# A nanobody at the helical face of an anti-sigma factor antagonist

The target, an anti-sigma factor antagonist from Streptomyces: MFSIEVRSTAPASVLVVRGELDFDSVVQLDEAAARLLDEADGQGALVVVDCTALDFCDSSGIGCFVRIYQRLAAHGGELRLAAVPATVARAFSLTGLDQAIGVHGTMEAALASGSGGHGSDSGGSAPSASLSAER

The starting nanobody: EVQLVESGGGVVQPGRSLRLSCAASGFTISGYLMHWVRQAPGKGLEWIGWILEDGVTLYNPSLKSLVTISRDDSTNTLYLQMNSLRAEDTAIYYCARTIFYRTGGVYTYWGKGTLVTVSS

Computed backbone of the complex, before any changes:
Amino acid sequence: MFSIEVRSTAPASVLVVRGELDFDSVVQLDEAAARLLDEADGQGALVVVDCTALDFCDSSGIGCFVRIYQRLAAHGGELRLAAVPATVARAFSLTGLDQAIGVHGTMEAALASGSGGHGSDSGGSAPSASLSAER
Amino acid sequence: EVQLVESGGGVVQPGRSLRLSCAASGFTISGYLMHWVRQAPGKGLEWIGWILEDGVTLYNPSLKSLVTISRDDSTNTLYLQMNSLRAEDTAIYYCARTIFYRTGGVYTYWGKGTLVTVSS
């Protein structure tokens, strides 16, 4: 079962996600994000996804985060992910998602980092050494 | 048998462009997350980017302006376009396929690699 709760907290809109983000559930996250972008009225918005209760994320879920990230960036906004559980964080690390999109250890850290404008960039580097050949 | 075979490497002058190919067999590439990764001499692995089943791409921010990933489903082939090549782009370039399991396992199948040397 997948669910989303939307919260408005200055300086950010927060999407609290629960369950499995996969092919069947990504539409819910896409739609929630689209509403936030519409409400931002073309202004740069800070959106933080609280991933505390996110149990699973596959390539469909990763694609959903990337689409939201790209739409926010196109309007001067920013997407941050927070409190990603270890099992999901491994998928982010192996696909390099955490090198493109800001991932923070806690919701507090994600909200405390500057909003909009010139913040610290995520450094680019190879995904972890866990990229290995399977034969 | 799953196989990934990279080609198109070689010696190229700085400032030139190069397109690498990755021919896949034993599976259909449009059904998987497909990566390009490189390893420069004496260095660790560097992620370049990936393409999803639906065609969405994501690139390493440090390489984003220099690379493009695409695929041709009719030939089951993944491509990496690299522009404005520099000496530091000298590396073995690998394509890879990633599988996600609900038990938490994430497995990556690698190709054999193709060497690109950027030298005058």

The site was largely helical, with the target's Ile62, Val66, Leu94 and Thr95 forming a mostly nonpolar patch and its Asp22, Phe56 and Glu134 lying in loops. The nanobody covered the patch with Trp50 in CDR2 and Phe100 and Val106 in CDR3. Numbering is sequential along each chain and follows no antibody scheme. All structures and changes in binding described here were predicted, not measured.

## CDR3 and CDR2 around the patch

The first variant changed arginine 102 to asparagine in CDR3, and predicted binding was weaker. Arginine had formed salt bridges with the target's Glu20 and Asp22. The shorter, neutral asparagine lost both but still rested against the target's Phe56, and elsewhere the binder's His35 lost contact with target Thr95. Either loss may have mattered in this starting design.

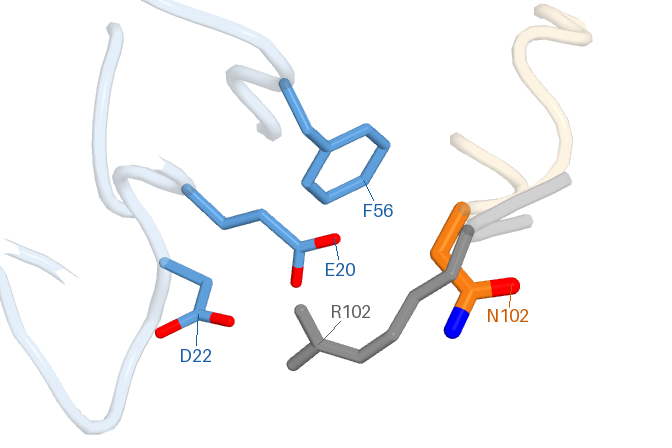
Arginine 102 to asparagine near Glu20, Asp22 and Phe56, with the old side chain gray, the new one orange and these target residues blue. Here and below, any dashes link polar atoms that lie close in one sampled model; only those that persist from model to model count as bonds in the text.

Leucine 58 to isoleucine, in CDR2, was also disfavored by the calculation. Leucine had touched the target's Val66, Leu97 and Ala100, whereas isoleucine kept Val66 and traded the others for Tyr69. The nanobody shifted, and its His35 and Val56 lost their packing. Isoleucine branches closer to the backbone, which may have fitted poorly among these neighbors.

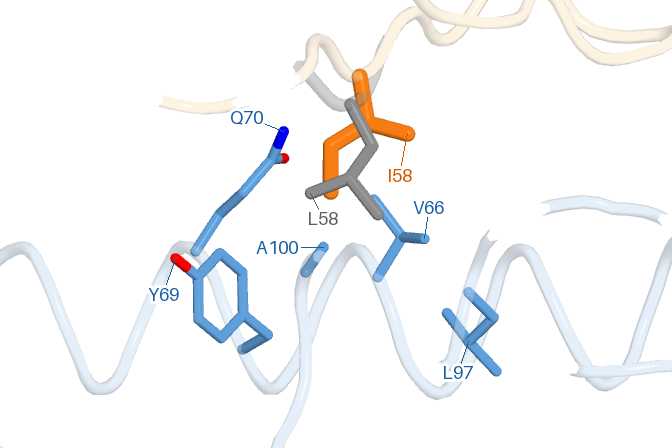
Leucine 58 to isoleucine, with the target's Val66, Tyr69, Leu97 and Ala100.

Changing threonine 108 to asparagine in CDR3 was predicted to strengthen binding, and this became the best design so far. The residue's own contacts did not explain why: a backbone hydrogen bond to target Glu134 gave way to glancing contacts. The benefit may have arisen elsewhere, since the binder's Val106 gained packing and a backbone hydrogen bond with target Arg90, and its Leu33 reached target Thr95, although its Val56 slipped off target Val66.

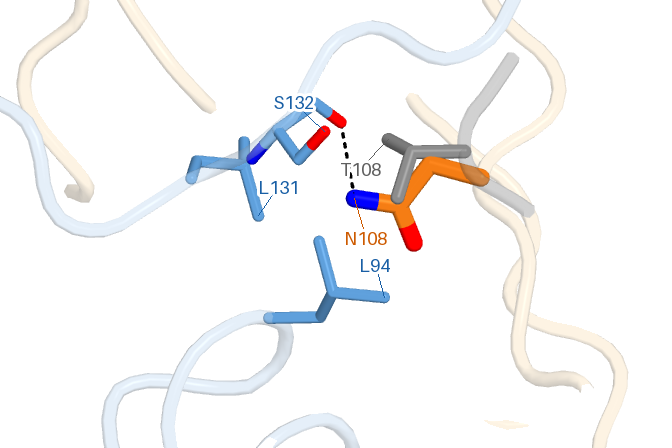
Threonine 108 to asparagine beside the target's Leu94, Leu131 and Ser132.

## CDR1, CDR2 and the helix carrying Val66

With Asn108 carried forward, isoleucine 29 to valine in CDR1 left predicted binding about the same and was not kept. Neither side chain had a steady hold on the target. A contact between the binder's Val37 and target Leu131 disappeared at no evident cost.

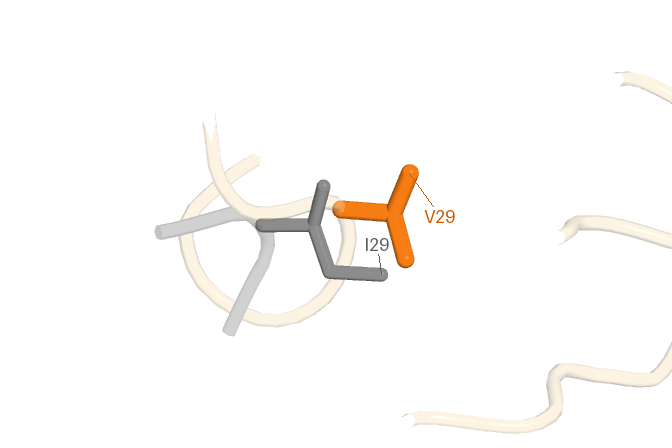
Isoleucine 29 to valine, with no target residue close enough to draw.

The modelled interaction got stronger with valine 56 to leucine in CDR2, which joined Asn108 in the best design so far. Valine had only grazed the target's Val66, while leucine lay along that helix against Gly63, Val66 and Arg67. Glycine leaves room on a helix surface, and leucine's extra carbon probably gave it the reach to fill that space.

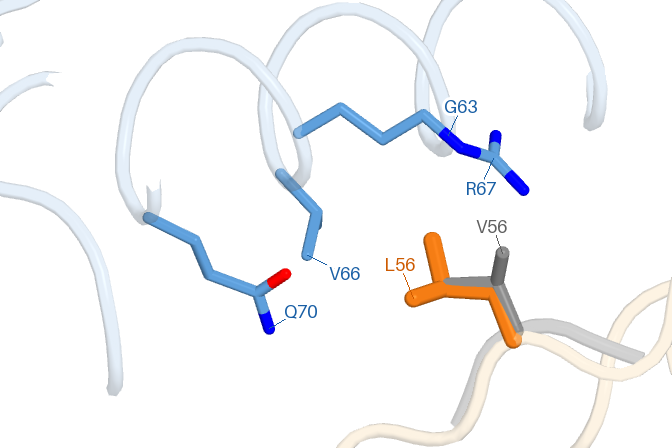
Valine 56 to leucine, with the target's Gly63, Val66, Arg67 and Gln70.

The next variant paired leucine 33 to isoleucine in CDR1 with leucine 52 to asparagine in CDR2. The pair was predicted to be helpful, and both were carried forward. Ile33 stayed on the target's Ser59 and exchanged Thr95 for Ile62, while position 52 touched the target only lightly before and after. The binder's Thr57 gained a backbone hydrogen bond to target Gln70, and its Phe100 let go of target Phe56 and Ala91. Better nonpolar packing at position 33 is one possible reason, but neither mutation was tested alone.

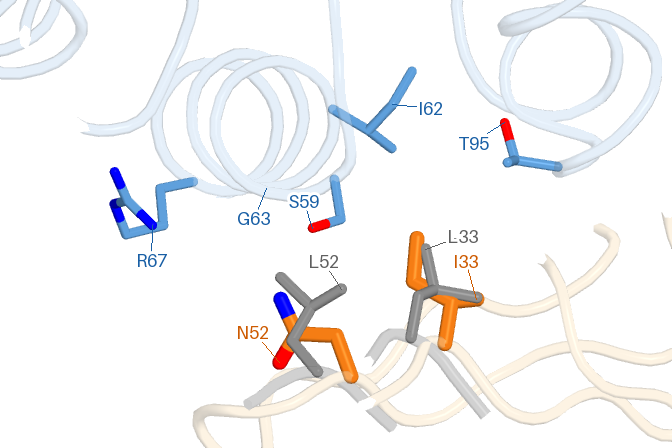
Leucine 33 to isoleucine and leucine 52 to asparagine, near the target's Ser59, Ile62, Gly63 and Thr95.

## CDR3 and the target's loops

Two CDR3 mutations, arginine 102 to serine and tyrosine 107 to serine, together made little difference to predicted binding and were set aside. Ser102 lost the salt bridge to target Asp22, and Ser107 merely brushed target Leu94 where tyrosine had leaned on target Glu134. Neither old contact appeared essential in this design.

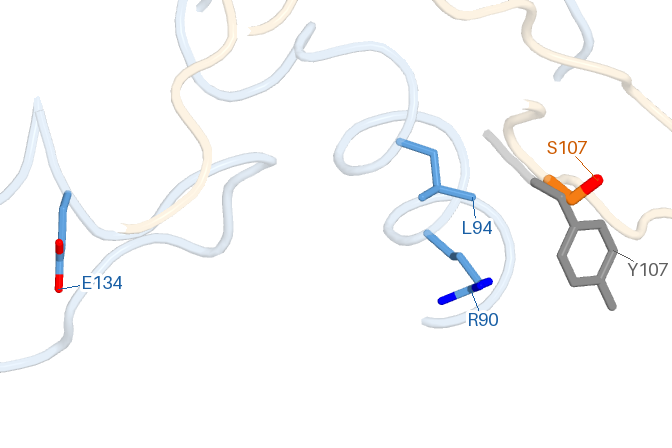
Tyrosine 107 to serine, with the target's Arg90, Leu94 and Glu134.

The calculation was similarly indifferent to arginine 102 to proline combined with tyrosine 109 to leucine, so the best design so far stood. Proline gave up the salt bridge for a faint touch on target Phe56, and Leu109 lost a marginal contact with target Glu134. The charge at position 102 again looked dispensable, suggesting that the earlier penalty for asparagine depended on that particular residue or on the surrounding design.

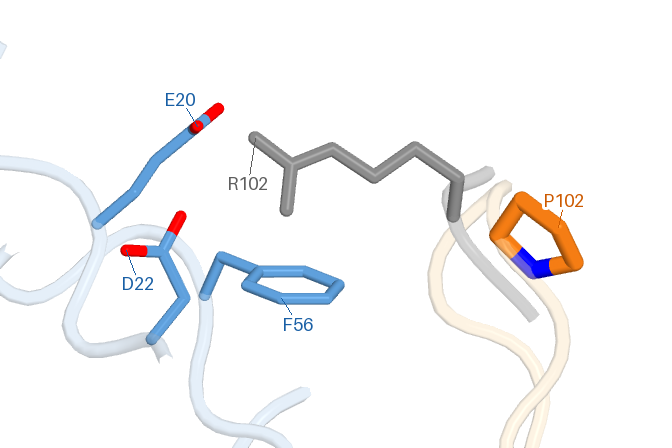
Arginine 102 to proline near the target's Glu20, Asp22 and Phe56.

Reverting asparagine 108 to threonine was predicted to be harmless, though no improvement, and asparagine stayed. By now Asn108 sat against target Leu94, hydrogen bonded to its backbone and shared a backbone hydrogen bond with target Glu134. Threonine made only light contacts. Those losses did not explain the even outcome, and asparagine's earlier advantage may have faded as other positions changed.

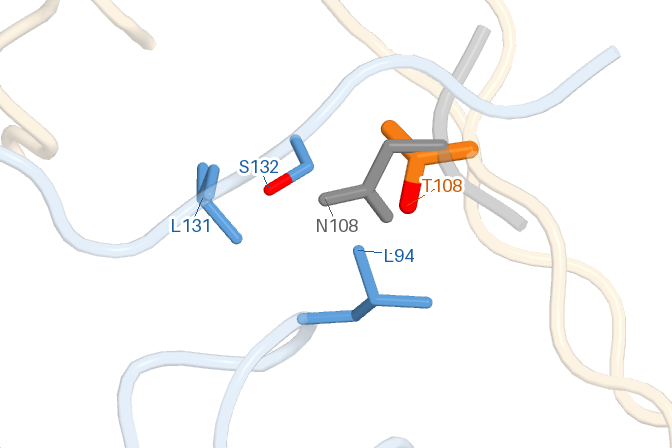
Asparagine 108 to threonine beside the target's Leu94, Leu131 and Ser132.

## The aromatic residues facing Ile62

Isoleucine 33 to leucine, together with phenylalanine 100 to tyrosine in CDR3, was predicted to weaken binding and was dropped. Both positions lost the target's Ile62: Leu33 returned to target Thr95, and Tyr100 picked up target Phe56 and Ala91. The nanobody moved, its Trp47 met target Thr95, and its Asn108 lost the hydrogen bond to target Leu94. Uncovering Ile62 may have been costly, though the effect could not be assigned to either mutation.

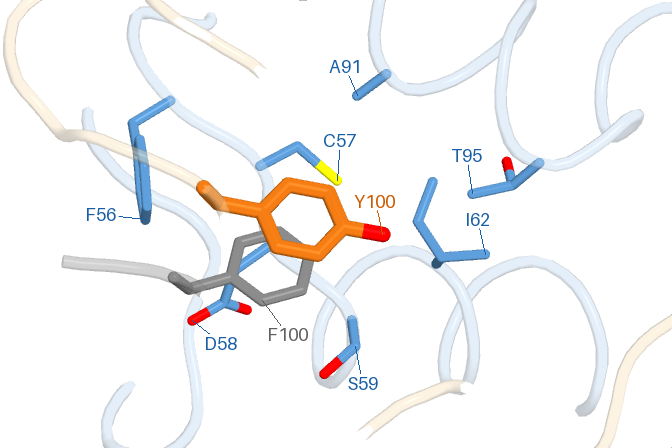
Phenylalanine 100 to tyrosine among the target's Phe56, Asp58, Ser59, Ile62 and Ala91.

With threonine 98 to serine and phenylalanine 100 to histidine, both in CDR3, predicted binding was far weaker than for the best design so far. The variant could not be placed reliably on the target, so its contacts were unknown. Thr98 had only skimmed the target's Leu94 and Thr95, whereas Phe100 had pressed against its Asp58, Ser59 and Ile62. The smaller, more polar ring was therefore the likelier cause, though serine may have contributed.

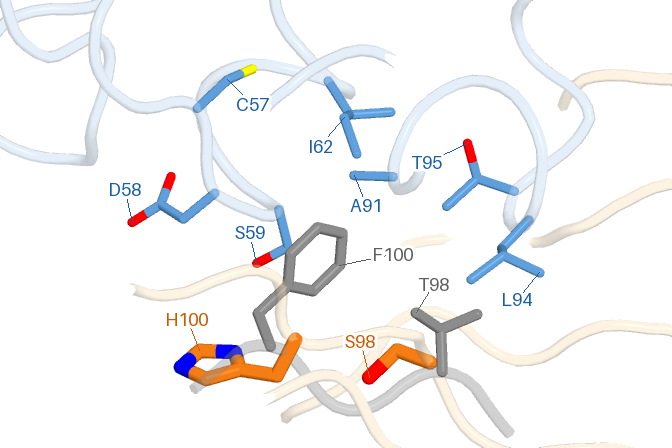
Phenylalanine 100 to histidine and threonine 98 to serine, with the target's Asp58, Ser59, Ile62, Leu94 and Thr95.

Tryptophan 50 to methionine in CDR2, made alongside arginine 102 to tryptophan in CDR3, was strongly disfavored by the calculation and discarded. Again no trustworthy arrangement of the complex emerged. Trp50 had spanned the target's Ile62, Val66 and Thr95 and hydrogen bonded to the Thr95 backbone. Methionine has neither the broad ring nor its hydrogen bond donor, which could explain the result, but so could the bulk added at position 102.

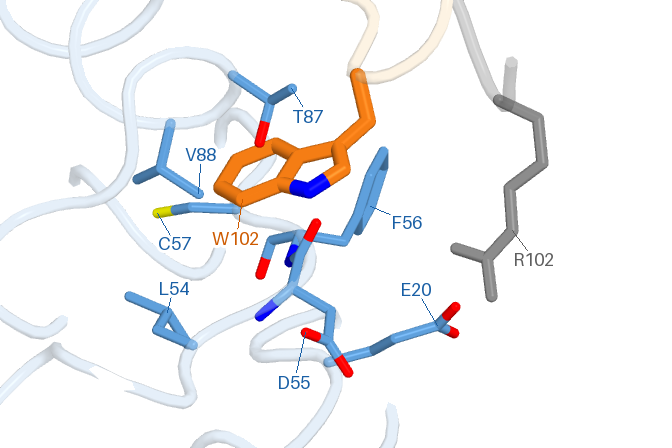
Arginine 102 to tryptophan, laid onto the earlier design's pose, near the target's Glu20, Asp55, Phe56 and Val88.

## The end of CDR3

On its own, tyrosine 109 to histidine had no clear effect on the modelled interaction and was not adopted. Tyrosine had scarcely reached target Glu134 and histidine made no lasting contact, so there was probably little to lose.

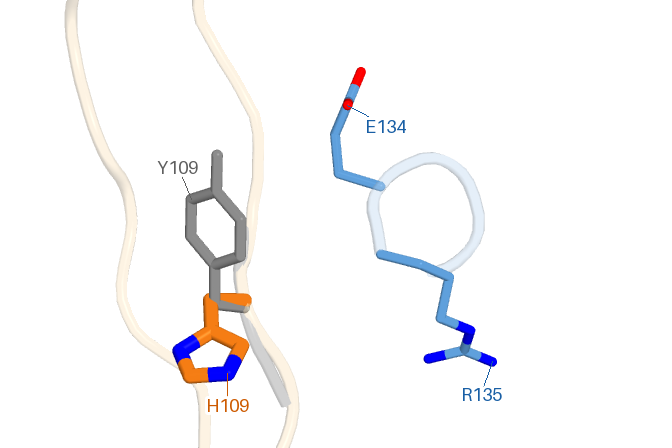
Tyrosine 109 to histidine, with the target's Glu134 and Arg135.

Next door, asparagine 108 to histidine was predicted to be harmless, and the best design so far went unchanged. Histidine kept both the packing on target Leu94 and the hydrogen bond to its backbone, while the backbone link to target Glu134 was lost. Both side chains can donate a hydrogen bond, although the threonine variant suggested that this one was optional.

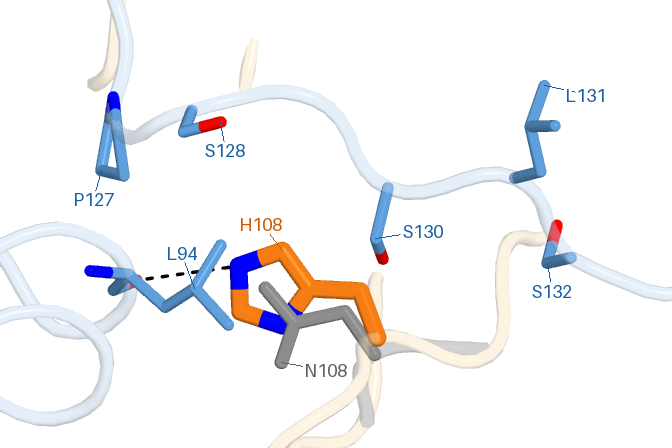
Asparagine 108 to histidine near the target's Leu94, Ser128, Leu131 and Ser132.

## CDR2 beside Val66

Leucine 58 to isoleucine came up again in the updated design, and this time predicted binding held about level, so leucine remained. Isoleucine reached the target's Tyr69 as before, but now kept its Ala100 as well as Val66. The intervening mutations, perhaps including nearby Leu56 on the binder, may have steadied the loop enough to accept the different branching.

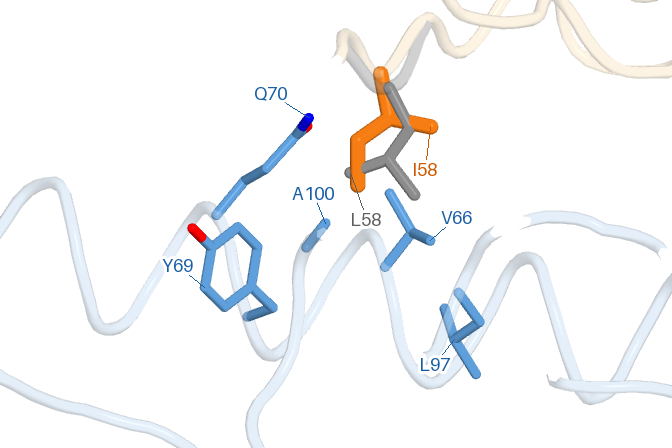
Leucine 58 to isoleucine among the target's Val66, Tyr69, Gln70, Leu97 and Ala100.

Changing leucine 56 to tryptophan was predicted to be very harmful. The ring touched the target's Arg67 and Gln70 but abandoned Gly63 and Val66, and a new contact between the binder's Leu58 and target Leu97 did not compensate. Where valine had seemed too short for this space, tryptophan was probably too large to settle into it.

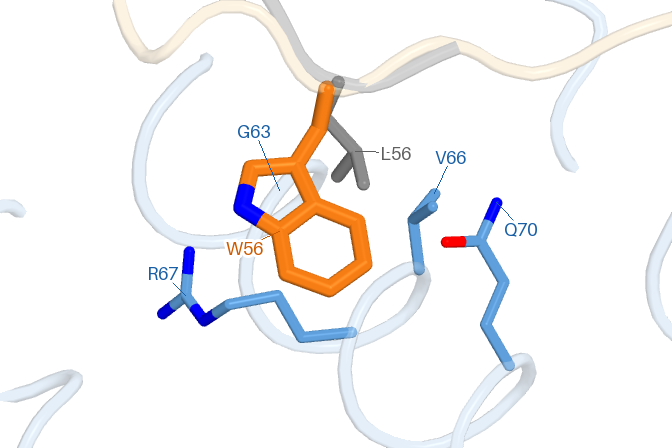
Leucine 56 to tryptophan, with the target's Gly63, Val66, Arg67 and Gln70.

## The whole interface

The best design overall carried leucine 33 to isoleucine, leucine 52 to asparagine, valine 56 to leucine and threonine 108 to asparagine. Its predicted binding was far stronger than that of the starting nanobody, and its interface was modelled with confidence.

Its sequence: EVQLVESGGGVVQPGRSLRLSCAASGFTISGYIMHWVRQAPGKGLEWIGWINEDGLTLYNPSLKSLVTISRDDSTNTLYLQMNSLRAEDTAIYYCARTIFYRTGGVYNYWGKGTLVTVSS

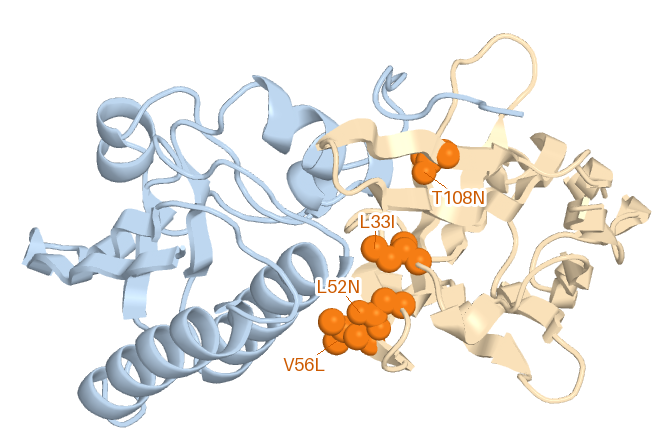
The final complex, with the target pale blue, the binder pale orange and the side chains that differ from the start as orange spheres.

The predictions favored close nonpolar coverage of the target's Ile62, Gly63 and Val66. The clearest preference was at binder position 56, for a medium aliphatic side chain, with leucine ahead of both valine and tryptophan. Trp50 and Phe100 appeared to supply the aromatic core, although each was replaced only alongside another mutation. Ile33 and Asn52 were favored as a pair, and leucine was the more dependable choice at position 58.

Along CDR3, asparagine at 108 helped early, but threonine or histidine later served about as well. Positions 102, 107 and 109 accepted smaller residues in the improved design, even at the cost of a salt bridge. The changes to avoid, on these predictions, were a bulky ring at 56 and combinations that removed Trp50 or put a more polar ring in place of Phe100.